Engineer: The target is the bacterial type VI secretion system tube protein Hcp.

Target sequence: MALYVQCKDIEGEATDSNHQKWIICDSASLPVFRSIPSGAVDQQRTKGETSLGDITLVRQLDKSSPKLMEACALGKFNKEVKIEFTTTTGGKTDTYLSWKLENVVFTGYSCHGNSSGEPLPSEQISMNFTKITKTYTEFDNKTGSKKGNVEASYEMGANKA

Starting minibinder: DRGVLVELLFKRLFPDMLEMMLRVKRLVEREVPGSRMIFAIFGNEVTIILPFPDRSPDAPRRIRRIIQRSLDRVFGPGQARITRFEEVN

The two are predicted to dock like this:
């Protein structure tokens, strides 16, 4: 069970057969905000615009860290970044949540070390994007068979932040 | 390993949701030795996978209670609702 990220030309330490050399992460966060029109006085505050913030990945330092830091420092453009949230059943990895990001720029990198009790430094990486496609896949827990997909996408044309 | 898949719904959007969920992660991992909480935040929705080594039959129930208590401690009671809880293998 893991969260895997695929970036072109950045190799991570993943060894799963379907995610070889993918980047291993602990979390992915996409903040959602609504603006509230100035002067709203009643329940019309639900008429604000939706905006999405940058995605933040949180992870431990590994061999992908130097290239991720470099990608942020140089403003590297990636046509596509995939984020896959997986389970493992009987040695097979199933992806049940997938975020596909398009037109990605790395916007932040931080590394925080603590000598107290932590085996490796923690890293945060931020990514801006113009489009996200979220795919949820349902599996039968008894058979492992795919039951179906639910997909939604959002294009940043409505994001005014 | 055994694990649980958990879906959460929050009553509202929290601007510091990631920082708050990282606090939840630390609390849960301290109470579930050998676990590593993996999560995805999408607005006011959170998905958790928590692998754990405990083989006891009641471990998923204890883990559900640990997760809910940790959420209540960080976000306040009644803010986070478990909408799906399944054991995965």
């Amino acid at each position: 069970m893991a969260l895997y990220v695929q970036c072109k030309d950045i190799e991570g330490e993943a060894t799963d057969s379907n995610h070889q050399k993918w980047i291993i992460c602990d979390s992915a966060s996409l903040p959602v905000f609504r603006s509230i029109p100035s002067g709203a006085v009643d329940q019309q505050r639900t008429k604000g615009e939706t905006s999405l913030g940058d995605i933040t990945l949180v992870r431990q330092l590994d061999k992908s860290s130097p290239k991720l830091m470099e990608a942020c420092a140089l403003g590297k453009f990636n046509k596509e970044v995939k984020i896959e949230f997986t389970t493992t059943t009987g040695g097979k990895t199933d992806t049940y949540l997938s975020w596909k990001l398009e037109n990605v720029v790395f916007t932040g990198y931080s590394c925080h070390g603590n000598s107290s009790g932590e085996p490796l430094p923690s890293e945060q990486i931020s990514m801006n994007f113009t489009k996200i496609t979220k795919t949820y896949t349902e599996f039968d827990n008894k058979t492992g068979s795919k039951k179906g997909n639910v997909e939604a996408s959002y294009e940043m044309g409505a994001n005014k932040a | 390993d055994r694990g649980v898949l958990v879906e959460l719904l929050f009553k509202r959007l929290f601007p510091d949701m990631l920082e708050m969920m990282l606090r939840v992660k630390r609390l849960v991992e301290r109470e579930v030795p050998g676990s590593r909480m993996i999560f995805a935040i999408f607005g006011n929705e959170v998905t958790i996978i928590l692998p754990f080594p405990d083989r006891s039959p009641d471990a998923p129930r204890r883990i559900r209670r640990i997760i809910q208590r940790s959420l209540d401690r960080v976000f306040g009671p009644g803010q986070a609702r478990i909408t799906r809880f399944e054991e995965v293998n």

Analyst: All structures and outcomes here are computed predictions, and none is confirmed by experiment.

Engineer: What happens with valine in place of the binder's Ala40, which rests against the target's Trp99 from strand 2?

Analyst: The variant is superior by the score and becomes the reference. Valine keeps Trp99 and also reaches the target's Leu3, Phe85 and Leu97, probably filling a hydrophobic hollow that alanine leaves partly empty.

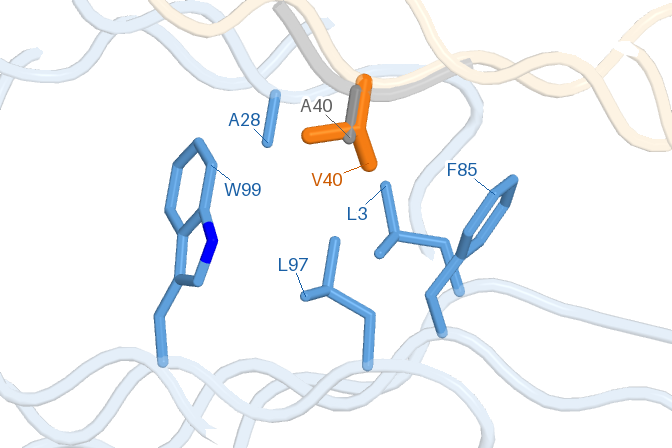
Valine in place of Ala40 near Leu3, Phe85, Leu97 and Trp99, with the old side chain gray, the new one orange and target residues blue. In every panel, a dashed line is a polar contact in that particular model; the discussion ignores those that don't recur across predictions.

Engineer: How about glycine in place of Asp1, tyrosine in place of Phe42 and lysine in place of Glu45? On the target, Asp1 grazes Met1, Phe42 lies against Leu30, Val32, Trp99 and Lys134, and Glu45 forms a salt bridge with Lys134.

Analyst: Together they are predicted to be very harmful, and no reliable binding arrangement emerges. Lysine could repel Lys134, and tyrosine's hydroxyl may suit the greasy patch poorly, but their effects cannot be separated.

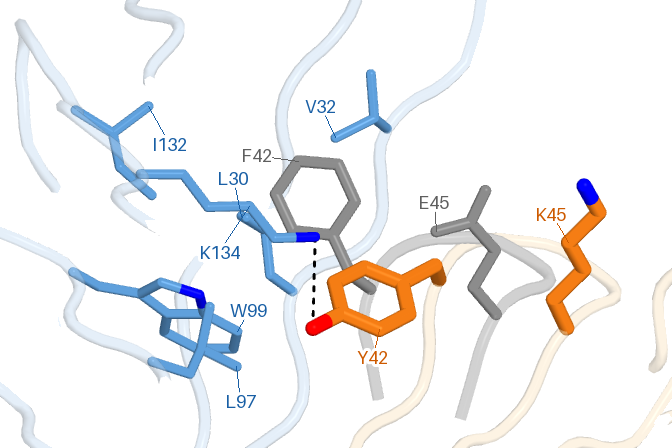
Tyrosine in place of Phe42 and lysine in place of Glu45, with target Leu30, Val32, Trp99 and Lys134.

Engineer: On binder strand 3, Ile49 touches the target's Met1, Phe85 and Thr87. What does glutamine in place of Ile49 do?

Analyst: It is expected to help, and the reference now carries it alongside Val40. Glutamine retains those contacts and adds hydrogen bonds to the target's Thr87 and the backbone of Thr86. Its amide apparently satisfies polar groups that isoleucine cannot.

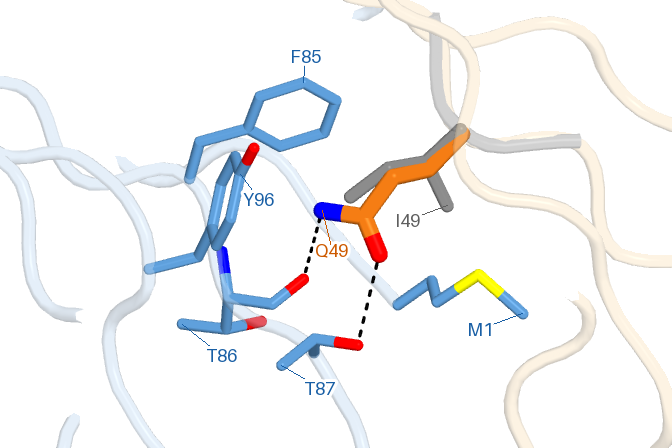
Glutamine in place of Ile49, with target Met1, Phe85, Thr86 and Thr87.

Engineer: Suppose the binder takes methionine in place of Arg2, asparagine in place of Leu22 and asparagine in place of Gln49. Arg2 brushes the target's Met1, Leu22 leans on its Val58 from helix 1, and Gln49 makes those hydrogen bonds.

Analyst: That variant is expected to be a much weaker binder. Positions 2 and 22 have no lasting target contact, and Asn49 keeps the Thr86 bond but loses Thr87. The binder's Ile38 picks up the target's Ala2, yet the losses plausibly matter more, though no one substitution can be blamed.

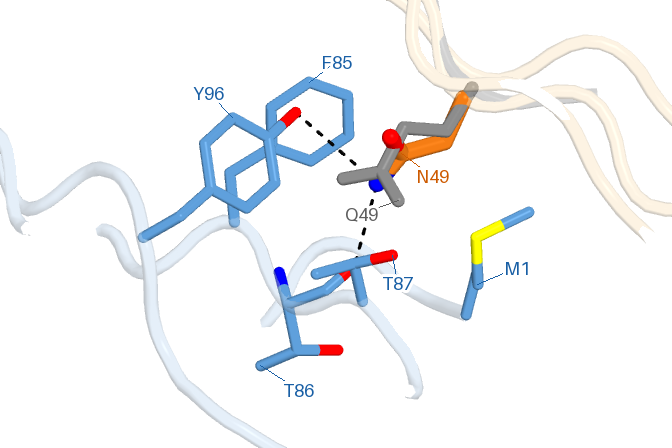
Asparagine in place of Gln49, with target Met1, Phe85, Thr86 and Thr87.

Engineer: What about arginine in place of Leu18, a helix 1 residue nestled against the target's Ser29, Thr56 and Val58?

Analyst: It is far inferior by the score. Arginine keeps Thr56 and hydrogen-bonds to the target's Gln124, while the binder's Glu45 gains a salt bridge to Lys134. However, Ser29 and Val58 are lost, suggesting that compact hydrophobic packing matters more here than a new polar bond.

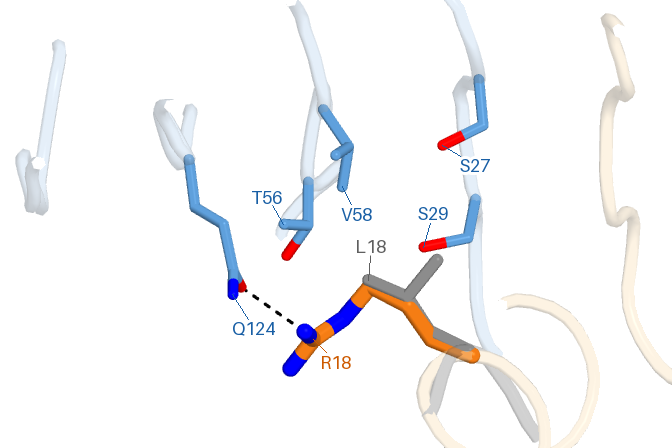
Arginine in place of Leu18, with target Ser29, Thr56, Val58 and Gln124.

Engineer: And alanine in place of Ser70, on binder helix 2, with no persistent target contact?

Analyst: The substitution is predicted to be harmless but no gain, so serine stays. Alanine makes no stable contact either, which fits a position outside the interface.

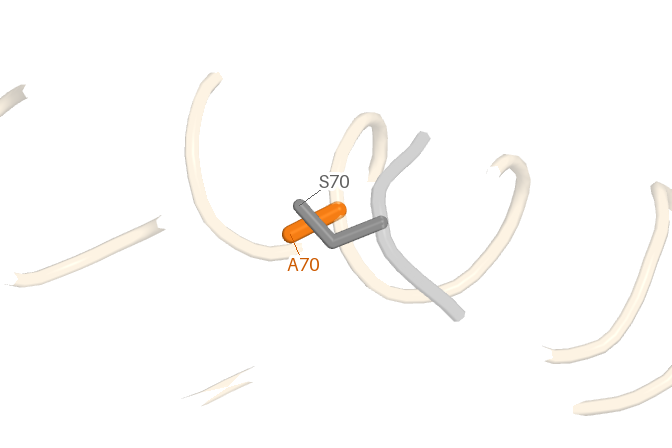
Alanine in place of Ser70, with no target residue near enough to show.

Engineer: The binder's Ile38 meets the target's Phe85 from strand 2. How does valine in place of Ile38 fare?

Analyst: It is expected to hurt. Valine still touches Phe85 and adds the target's Asp26, so the contacts alone don't explain the result. The shorter side chain may fit less snugly.

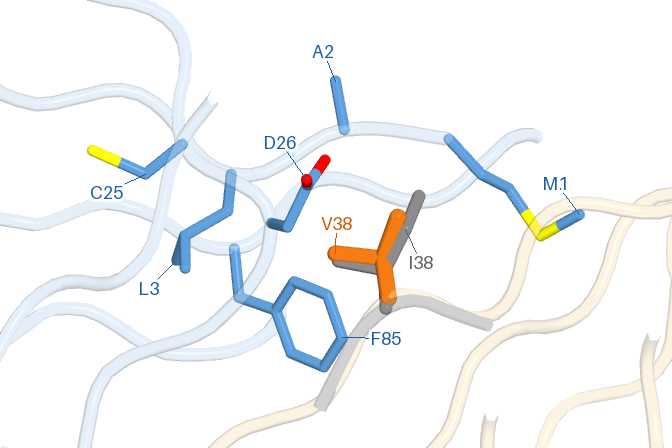
Valine in place of Ile38, with target Asp26 and Phe85.

Engineer: Now consider valine in place of Ile41. That binder residue touches the target's Ser29, and its backbone hydrogen-bonds to the backbones of Ala28 and Leu30.

Analyst: The variant is about level by the score, and the reference is unchanged. Those contacts all survive, probably because this position works mainly through backbone pairing and both residues suit a strand.

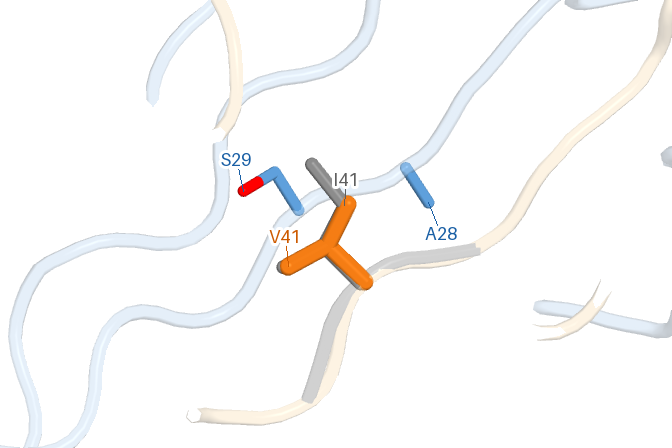
Valine in place of Ile41, with target Ala28 and Ser29.

Engineer: What of aspartate in place of Glu86, which only skims the target's Asn141 from binder strand 4?

Analyst: It is predicted to be neutral and is not kept. Aspartate has the same charge and the same marginal contact, so little seems to depend on length here. The Glu45 salt bridge to the target's Lys134 reappears without evident benefit.

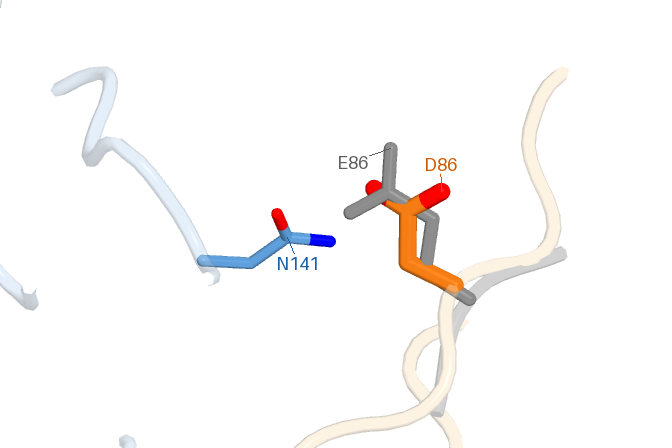
Aspartate in place of Glu86, with target Asn141.

Engineer: Back at the binder's contact with the target's Phe85, what about arginine in place of Ile38?

Analyst: A much weaker binder is expected. Arginine touches the target's Ala2 and Phe85, forms a salt bridge with Asp26 and hydrogen-bonds to the Met1 backbone. The binder's Arg36 also gains a bond to the target's Gln60, but Gln49 loses its bond to Thr87. The long, charged side chain may disturb the neighboring fit.

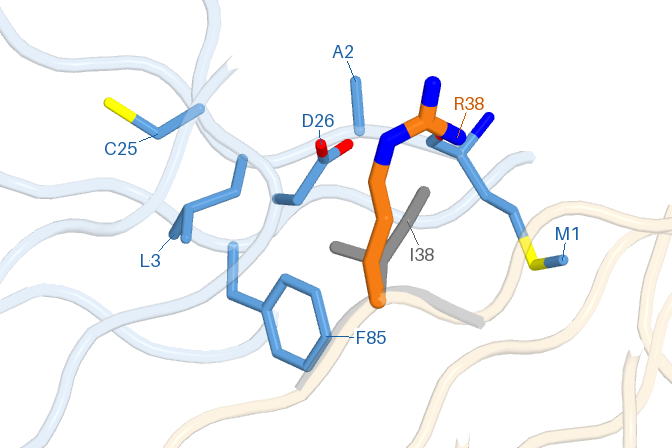
Arginine in place of Ile38, with target Met1, Ala2, Asp26 and Phe85.

Engineer: Take leucine in place of Gly3, aspartate in place of Ile41 and valine in place of Phe42. Gly3 hardly reaches the target's Met1, Ile41 pairs with its strand, and Phe42 covers the patch around its Trp99.

Analyst: The combination is expected to hurt badly, and the binder has no dependable placement. Aspartate is a poor strand former and valine covers less than an aromatic ring. Either could matter, and a role for leucine cannot be excluded.

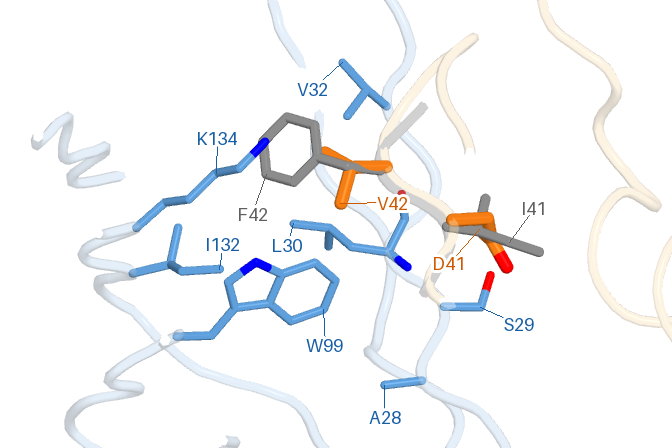
Aspartate in place of Ile41 and valine in place of Phe42, overlaid on the reference pose near target Ala28, Leu30, Val32 and Trp99.

Engineer: What about arginine in place of Ile38, valine in place of Gln49 and valine in place of Pro60? Ile38 touches the target's Phe85, Gln49 bonds to its Thr86 and Thr87, and Pro60, on helix 2, has no regular partner on it.

Analyst: By the score, this is greatly inferior. Arg38 makes the same contacts as before, Val49 keeps Met1 and Phe85 without the hydrogen bonds, and Val60 stays off the interface. Arginine's showing alone could account for much of the drop.

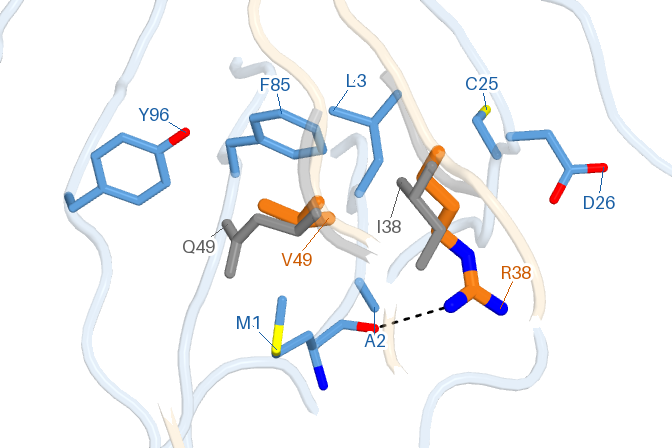
Arginine in place of Ile38 and valine in place of Gln49, with target Met1, Asp26 and Phe85.

Engineer: And asparagine in place of Thr47, isoleucine in place of Pro51 and valine in place of Pro60? On binder strand 3, Thr47 touches the target's Phe85 and Tyr96, and Pro51 its Met1. Pro60 has no consistent target contact.

Analyst: This set is predicted to be helpful, and all three join the reference. Asn47 keeps its neighbors, reaches Leu97 and hydrogen-bonds to Tyr96, while Ile51 stays on Met1 and Val60 remains clear of the target. Elsewhere, the binder's Glu7, Leu13 and Glu45 gain contacts with Tyr136, Val32 and Lys134 respectively, and its Arg84 loses a bond to Tyr96. The asparagine bond or the removal of prolines might help, but neither is isolated.

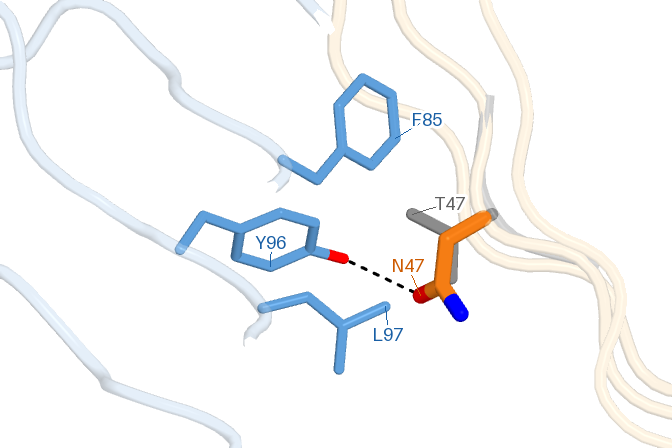
Asparagine in place of Thr47, with target Phe85, Tyr96 and Leu97.

Engineer: In this background, what does isoleucine in place of Gln49 do, where glutamine touches the target's Met1, Phe85 and Thr87 and bonds to Thr86 and Thr87?

Analyst: It is inferior by the score. Isoleucine retains only Met1 and Phe85, again suggesting that glutamine's hydrogen bonds are worth having.

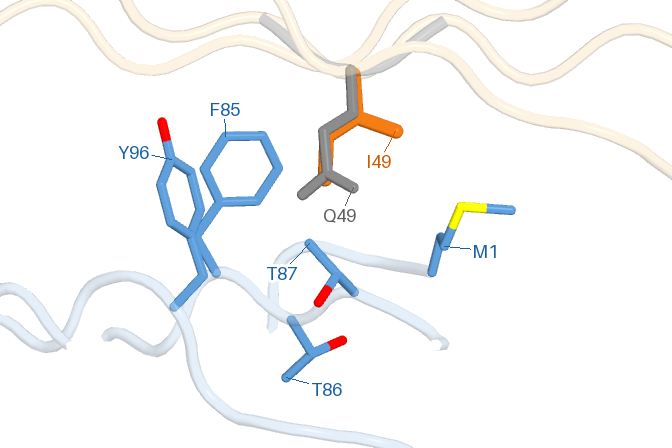
Isoleucine in place of Gln49, with target Met1, Phe85, Thr86 and Thr87.

Engineer: How about methionine in place of Ile38, asparagine in place of Gln49 and phenylalanine in place of Ile51? On the target, those currently meet Phe85, the stretch from Phe85 to Thr87, and Met1, respectively.

Analyst: The variant is expected to bind more weakly. Met38 spreads onto Met1, Ala2 and Asp26, Asn49 trades its Thr87 bond for one to Tyr96, and Phe51 slips off Met1. The lost contacts may outweigh the new ones, though individual effects are unresolved.

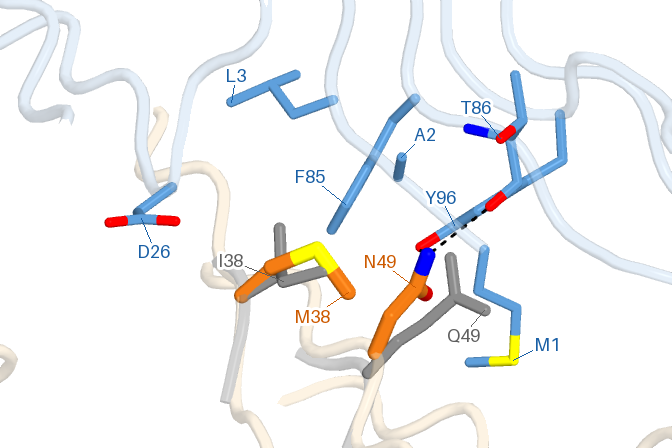
Methionine in place of Ile38 and asparagine in place of Gln49, with target Met1, Asp26, Phe85, Thr86 and Tyr96.

Engineer: Which design is best overall?

Analyst: The one carrying Val40, Asn47, Gln49, Ile51 and Val60. It is far superior to the start by the score, with a confidently predicted interface.

Final sequence: DRGVLVELLFKRLFPDMLEMMLRVKRLVEREVPGSRMIFVIFGNEVNIQLIFPDRSPDAVRRIRRIIQRSLDRVFGPGQARITRFEEVN

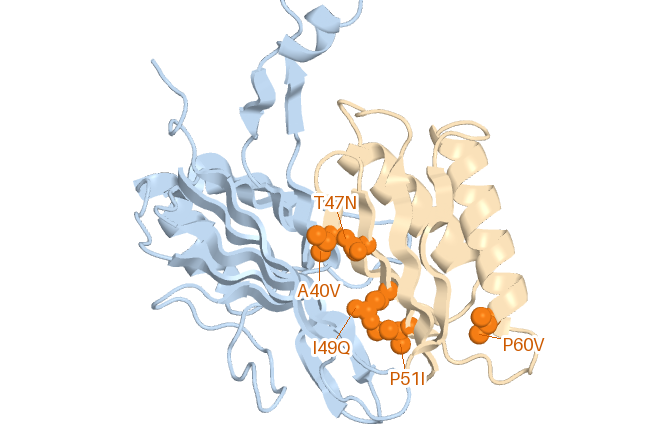
The final complex, with the target pale blue, the binder pale orange and side chains that differ from the start as orange spheres.

Engineer: What does this target want from a binder?

Analyst: The predictions favor a strand that pairs, through binder positions 39, 41 and 43, with the backbone of the target's Asp26, Ala28 and Leu30. They favor hydrophobic side chains around it: Val40 in the hollow by Trp99, Ile38 on Phe85, Leu18 on Val58, and isoleucine or valine at 41. Gln49 supplies an amide long enough to reach both Thr86 and Thr87.

The best design also has Phe42 by Trp99, Leu22 on Val58, Glu45 facing Lys134, Asn47 bonded to Tyr96 and Ile51 on Met1, although the evidence for these comes only from combined substitutions. The predictions argue against arginine at binder positions 18 or 38, shortening Ile38 to valine, and giving up glutamine at 49, even when a substitution brings new contacts.